Nanobody designs against a Bathyarchaeota proteasome assembly chaperone family protein

The starting design was a 115-residue nanobody set against a mostly helical face of its target, a proteasome assembly chaperone family protein from a Candidatus Bathyarchaeota archaeon. All structures and outcomes here came from comparing predicted complexes, and none was measured.

Target sequence, possibly a single domain: MSVKEVFIKKFDKTIYLTLFEIENAVFAFFHEGKVKLGTLALSIPKTIEPNISSVLIGDKFIVTARILAEKLALKFNKIAFASIALDDDEATLLKVSIELLNKI

Starting nanobody, numbered sequentially along the chain: QVQLVESGGGLVQAGGSLRLSCAASGFTDTILMMAWYRQAPGKEREWVAAIFISGGVTKYADSVKGRFTISRDNAKNTVYLQMNSLKPEDTAVYYCYVLTDDEYWGQGTQVTVSA

Predicted starting complex, target first:
């Protein structure tokens, strides 16, 4: 098991990505402050199929959660979970989250 | 070579309408989101509207909801911003934005709304 944490500073707050990688899966938590669970999506490492990702918990930022789970799954070639515990407009959240992913 | 070409800006009276266009070409990576940002004199660049390519979901800043509509022509890879009921506070340079693994900005197009 490996744990990696990266962050960026935006305006007056710090946005984190905390990543846990195990043998057959990755778990990514996007958060401010302490690590916590937000809207949760999962994805399999595929590129050309419907329903490769699904939202398991939450009803905010579902598009962002699915996109990030899909990108993580492809990046690591593993089943991926993405948890979004952020509060901003969804476009800004996706932009910041992609920037964080580029740091790992 | 990635290119974003904006058009449709100009001068309009309050209450009027404008339609901005942004033609995107040269992308080899998957486009995740296309968006419009704006920057008024002396202010920071702010998000206005976005369209998420997977599922076609649109989102808007509170200040433009009900007045602005973002849309996309998939065949032409062009994004539009229909701006209705324009106000002087909408005066800004409007930037086309495309997000892949990288971010790309257009050159900006001026929108001026006179009282």

The binder's CDR1 laid Leu32 against target Ile67, Lys71 and Ile98, and Met33 against Ala91 and Leu94. Framework Trp47 covered target Asp89 and Ala91. From CDR2, Phe52 met target Val63, Glu90 and Leu94, Val57 touched Val63, and Lys59 formed a salt bridge with Glu90. In CDR3, Leu99 rested on target Leu94 and Ile98, while Tyr97 lay along Lys95. Binder Asp101 and Glu103 formed salt bridges with target Lys71 and Lys95 respectively, and Asp101 also made a backbone hydrogen bond to target Asn102.

Each design below carried two binder substitutions and was compared with the template, the best design up to that point.

1. With Asp101Asn and Glu103Ile, the complex was predicted to be far less stable. Both CDR3 carboxylates had paired with target lysines, Lys71 and Lys95, and neither replacement carried a charge. No reliable pose emerged, plausibly because both salt bridges went at once.

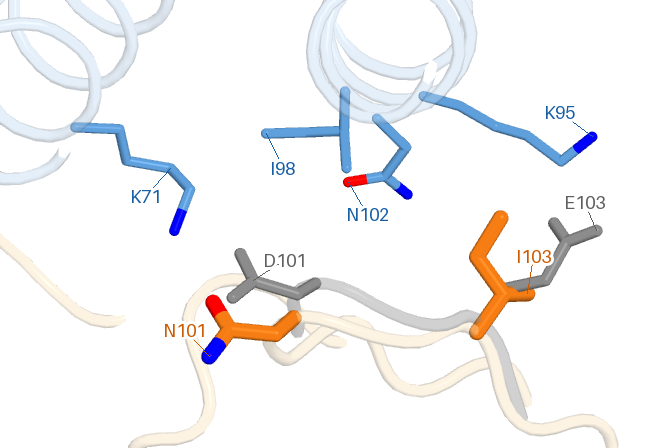
Asp101Asn and Glu103Ile laid onto the earlier pose near target Lys71, Lys95, Ile98 and Asn102, with old side chains gray, new ones orange and target residues blue. Here and below, any dashes link polar atoms that lie close in one sampled model; a bond that most other predictions lack is treated as absent in the text.

2. Tyr97Gly and Glu103Leu likely made a much looser binder. Target Lys95 had been held by an aromatic ring along its aliphatic stem and a carboxylate at its tip. This design removed both, and the model could no longer place it with confidence.

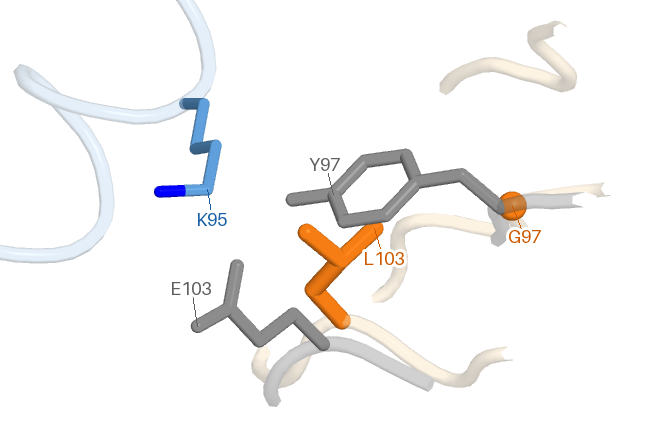
Tyr97Gly and Glu103Leu beside target Lys95.

3. According to the model, Phe52Ile with Asp102Asn enhanced binding, and this became the template. The smaller Ile52 kept target Glu90 and Leu94 but gave up Val63, while binder residue 102 made no steady contact in either form. Binder Ser54 now reached target Ile67 and Lys59 lay more closely along Glu90, suggesting that CDR2 had resettled, although Glu103 came near the like-charged target Glu99.

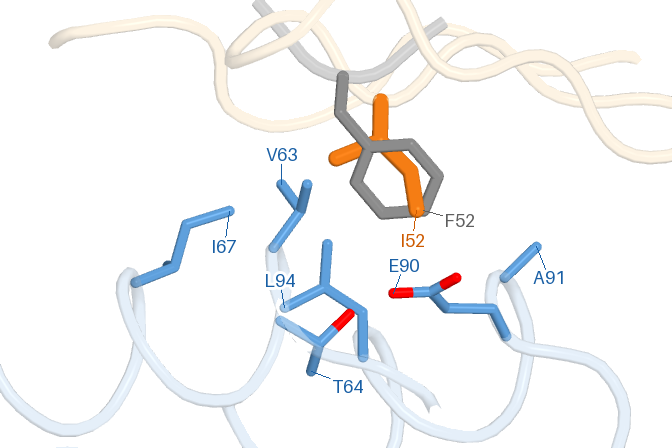
Phe52Ile among target Val63, Thr64, Ile67, Glu90, Ala91 and Leu94.

4. Given Ser54Val and Glu103Tyr, the computed complex was much less stable. Ser54 had touched target Ile67, and Glu103 had paired with Lys95. Tyrosine removed any repulsion from target Glu99 but also the salt bridge, and no dependable pose remained.

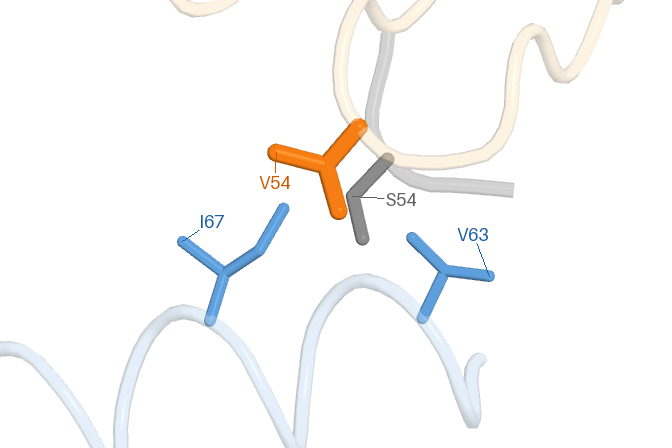
Ser54Val near target Val63 and Ile67.

5. Ser54Pro and Glu103Leu were predicted to loosen the binder greatly, leaving its placement uncertain. Proline may have constrained CDR2 beside target Ile67. Still, every design with an uncharged residue at 103 had fared this way, whatever accompanied it, which pointed to the lost pairing with target Lys95.

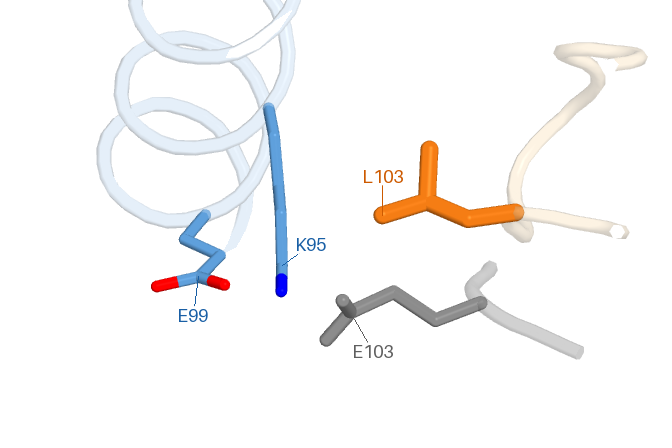
Glu103Leu beside target Lys95 and Glu99.

6. In the model, Ala50Gly with Asp101Thr sharply diminished binding and gave no trustworthy pose. Ala50 in CDR2 had only grazed target Ala91, whereas Asp101 had engaged both Lys71 and Asn102. Losing the charge seemed the likelier cause, though glycine could also have loosened the binder's strand.

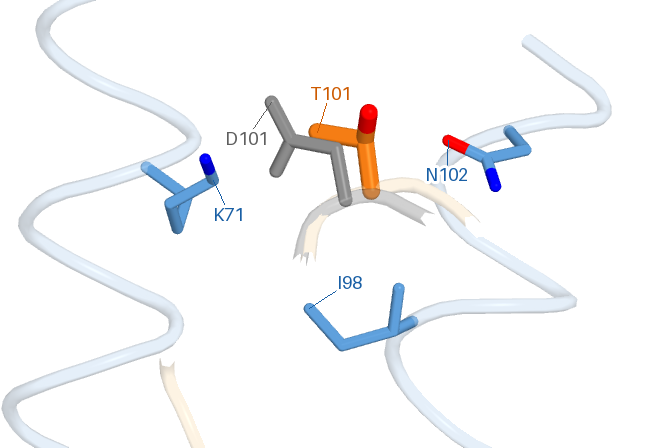
Asp101Thr near target Lys71, Ile98 and Asn102.

7. With Ile52Tyr and Thr100Ile, the predicted complex was far less stable and its arrangement unresolved. Ile52 had sat against target Glu90 and Leu94, and Thr100 in CDR3 had just brushed Ile98. Since phenylalanine had fitted at 52, a ring alone could hardly explain this; the added hydroxyl or the change at 100 might have.

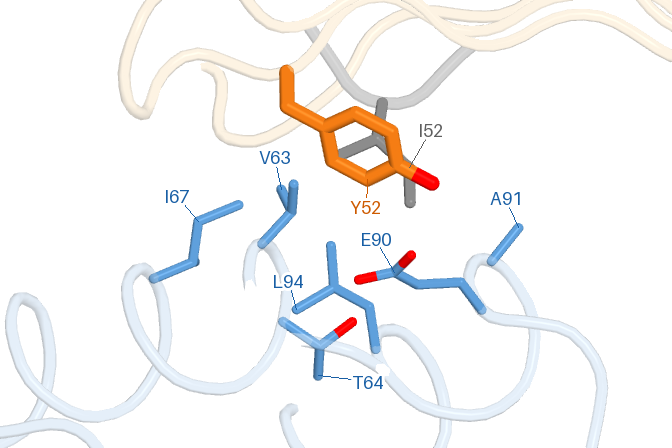
Ile52Tyr among target Val63, Thr64, Ile67, Glu90, Ala91 and Leu94.

8. Ile52Val and Leu99Gly likely made a far looser binder, with no credible pose. Both trimmed side chains that had met target Leu94, and glycine also withdrew the cover over Ile98. That probably left the hydrophobic middle of the site underfilled.

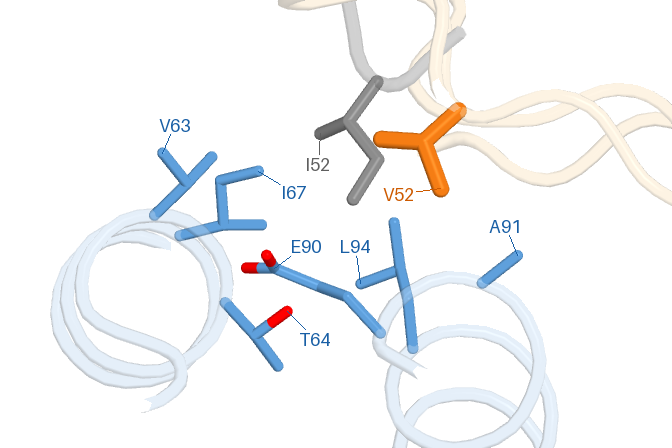
Ile52Val among target Val63, Thr64, Ile67, Glu90, Ala91 and Leu94.

9. By the model's account, Thr30Glu with Ile53Gly enhanced binding, and both were carried forward. Residue 30 in CDR1 had no steady contact before or after. Ile53 had none either, and Gly53 only skimmed target Val63 and Ile67. Binder Ile52 lost target Leu94 and Ser54 lost Ile67, so the contacts did not explain the gain; glycine may have eased the CDR2 turn.

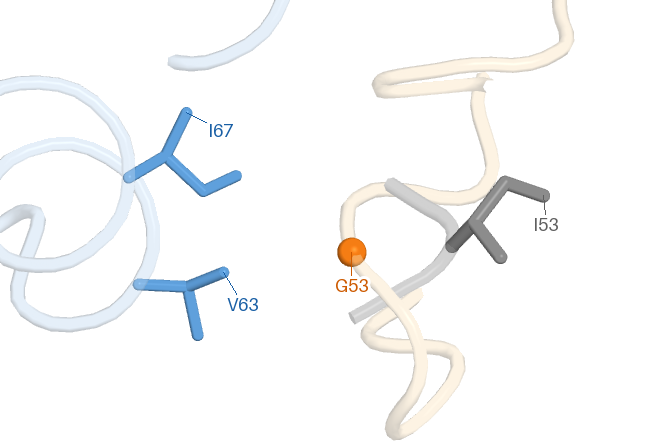
Ile53Gly near target Val63 and Ile67.

10. With Gly53Asp and Lys59Arg, the complex was expected to be about as stable as before, and the template stayed. Asp53 made fuller contact with target Val63. Arg59, long and positive like lysine, preserved both the close contact and the salt bridge with target Glu90.

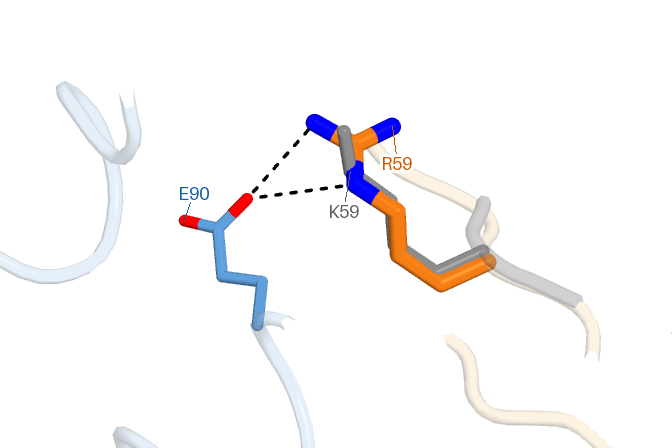
Lys59Arg beside target Glu90.

11. Leu32His and Lys59Asn were predicted to make a much looser binder. His32 kept target Ile67, Lys71 and Ile98 and added a hydrogen bond to Lys71, while Asn59 traded the Glu90 salt bridge for a hydrogen bond to that residue's backbone. Binder Glu30 also approached the like-charged target Glu70. The new hydrogen bonds apparently could not repay poorer charge pairing and a polar ring on a greasy patch.

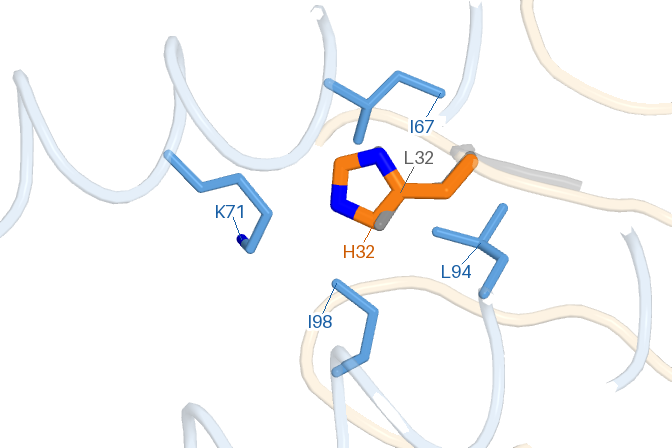
Leu32His among target Ile67, Lys71, Leu94 and Ile98.

12. The model indicated that Val57Ile with Tyr97Phe enhanced binding, making this the new template. Ile57 stayed on target Val63 and Phe97 on Lys95, each offering a more hydrophobic surface, which may have suited those partners. Framework Glu44 gained contact with target Phe11, and binder Glu103 settled against Lys95 and Glu99. Neither substitution could be credited alone.

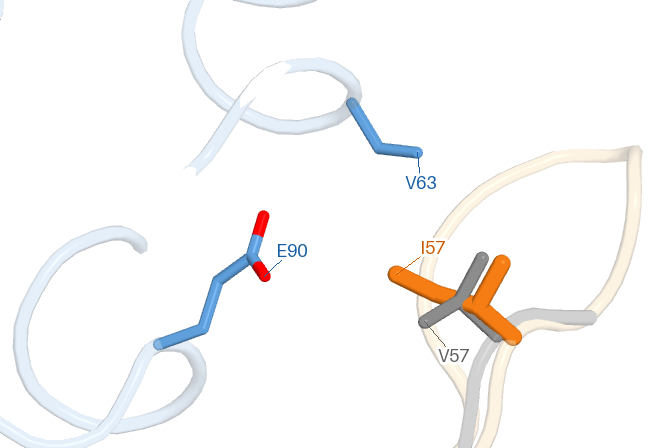
Val57Ile near target Val63 and Glu90.

13. Given Lys59Ala and Phe97Leu, the modelled complex was less stable. Ala59 lost all steady contact with target Glu90, salt bridge included, while Leu97 still met Lys95. Binder Leu99 exchanged target Ile98 for Lys95, and Glu103 eased off Glu99. The missing salt bridge and the shifted CDR3 packing could both have contributed.

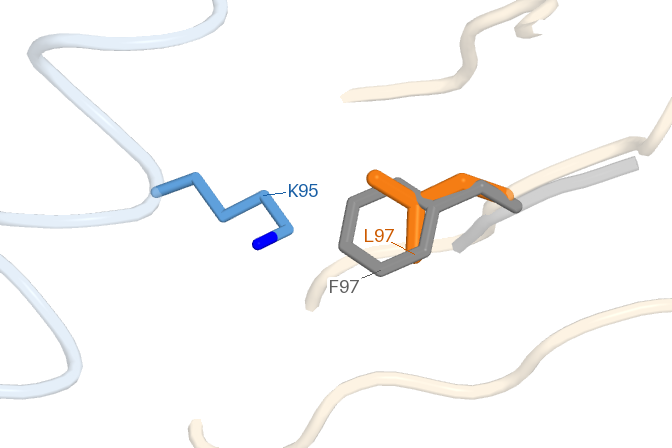
Phe97Leu beside target Lys95.

14. Gly53Thr and Glu103Asp likely made a looser binder. Thr53 lost glycine's light touch on target Val63 and Ile67, although binder Ile52 regained Leu94. Asp103 kept the salt bridge to target Lys95 and avoided Glu99's charge, but the shorter side chain no longer lay against either. Retaining the charge may explain why this design held a pose.

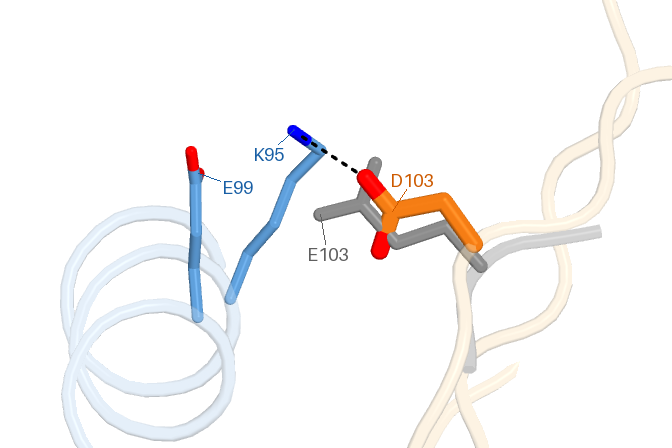
Glu103Asp beside target Lys95 and Glu99.

15. According to the model, Ala50Pro with Leu99Ile greatly diminished binding, and no convincing pose was found. Ala50 had lain at the edge of target Ala91, and Leu99 across Leu94 and Ile98. Proline could have distorted the binder's strand, or isoleucine's branching near the backbone could have spoiled the fit.

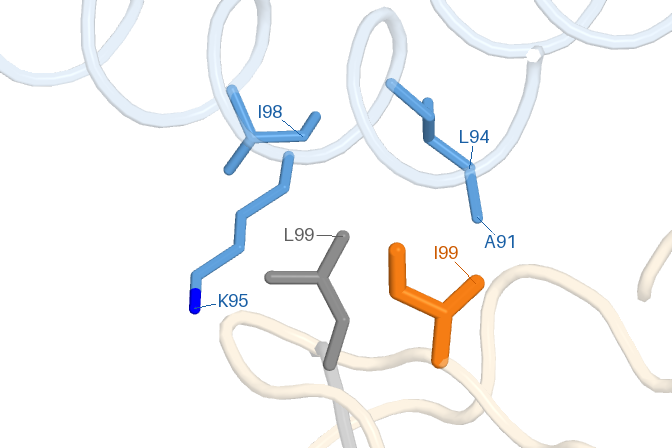
Leu99Ile among target Ala91, Leu94, Lys95 and Ile98.

16. With Leu32Tyr and Gly53Val, the complex was predicted to be less stable. Tyr32 kept target Ile67 and Ile98 but lost Lys71, and Val53 made no steady contact. Binder Ile52 picked up target Leu94 and Leu99 picked up Lys95, evidently without compensating. Isoleucine, threonine and valine at 53 had all accompanied poorer outcomes than glycine, whereas aspartate had not, hinting that the turn disfavored β-branching.

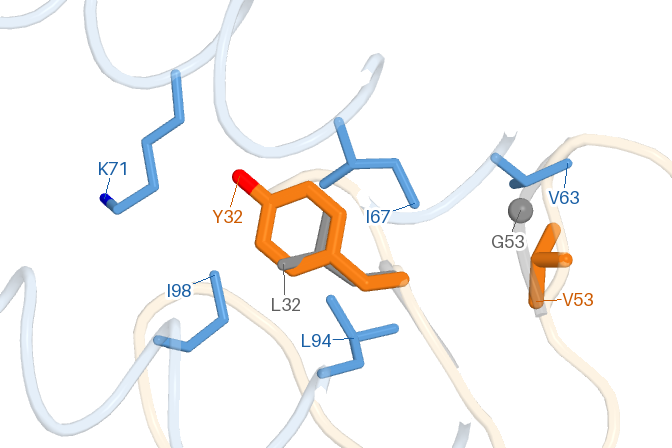
Leu32Tyr and Gly53Val near target Val63, Ile67, Lys71, Leu94 and Ile98.

The best overall was design 12, which carried Thr30Glu, Phe52Ile, Ile53Gly, Val57Ile, Tyr97Phe and Asp102Asn. It had a confidently modelled interface and was predicted to bind far better than the start.

Final sequence: QVQLVESGGGLVQAGGSLRLSCAASGFTDEILMMAWYRQAPGKEREWVAAIIGSGGITKYADSVKGRFTISRDNAKNTVYLQMNSLKPEDTAVYYCFVLTDNEYWGQGTQVTVSA

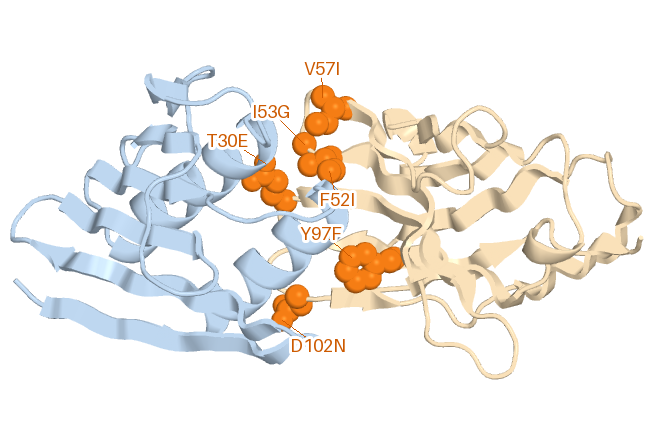
The whole final complex, with the target pale blue, the binder pale orange and side chains that differ from the start as orange spheres.

Because substitutions came in pairs, the preferences at single positions remained inferences. The predictions favored a hydrophobic center ringed by three salt bridges: binder Asp101 to target Lys71, Glu103 to Lys95, and lysine or arginine at 59 to Glu90. In the center, they favored binder Leu32 and Leu99 over target Ile67, Leu94 and Ile98, with the untested Met33 and Trp47 around Ala91. The best design also placed isoleucines at 52 and 57 against target Glu90 and Val63, phenylalanine at 97 along Lys95, and glycine at 53. The changes to avoid, by these predictions, were above all neutralizing any of the three charged binder positions, and then replacing the central leucines or Ala50, or putting a β-branched residue at 53.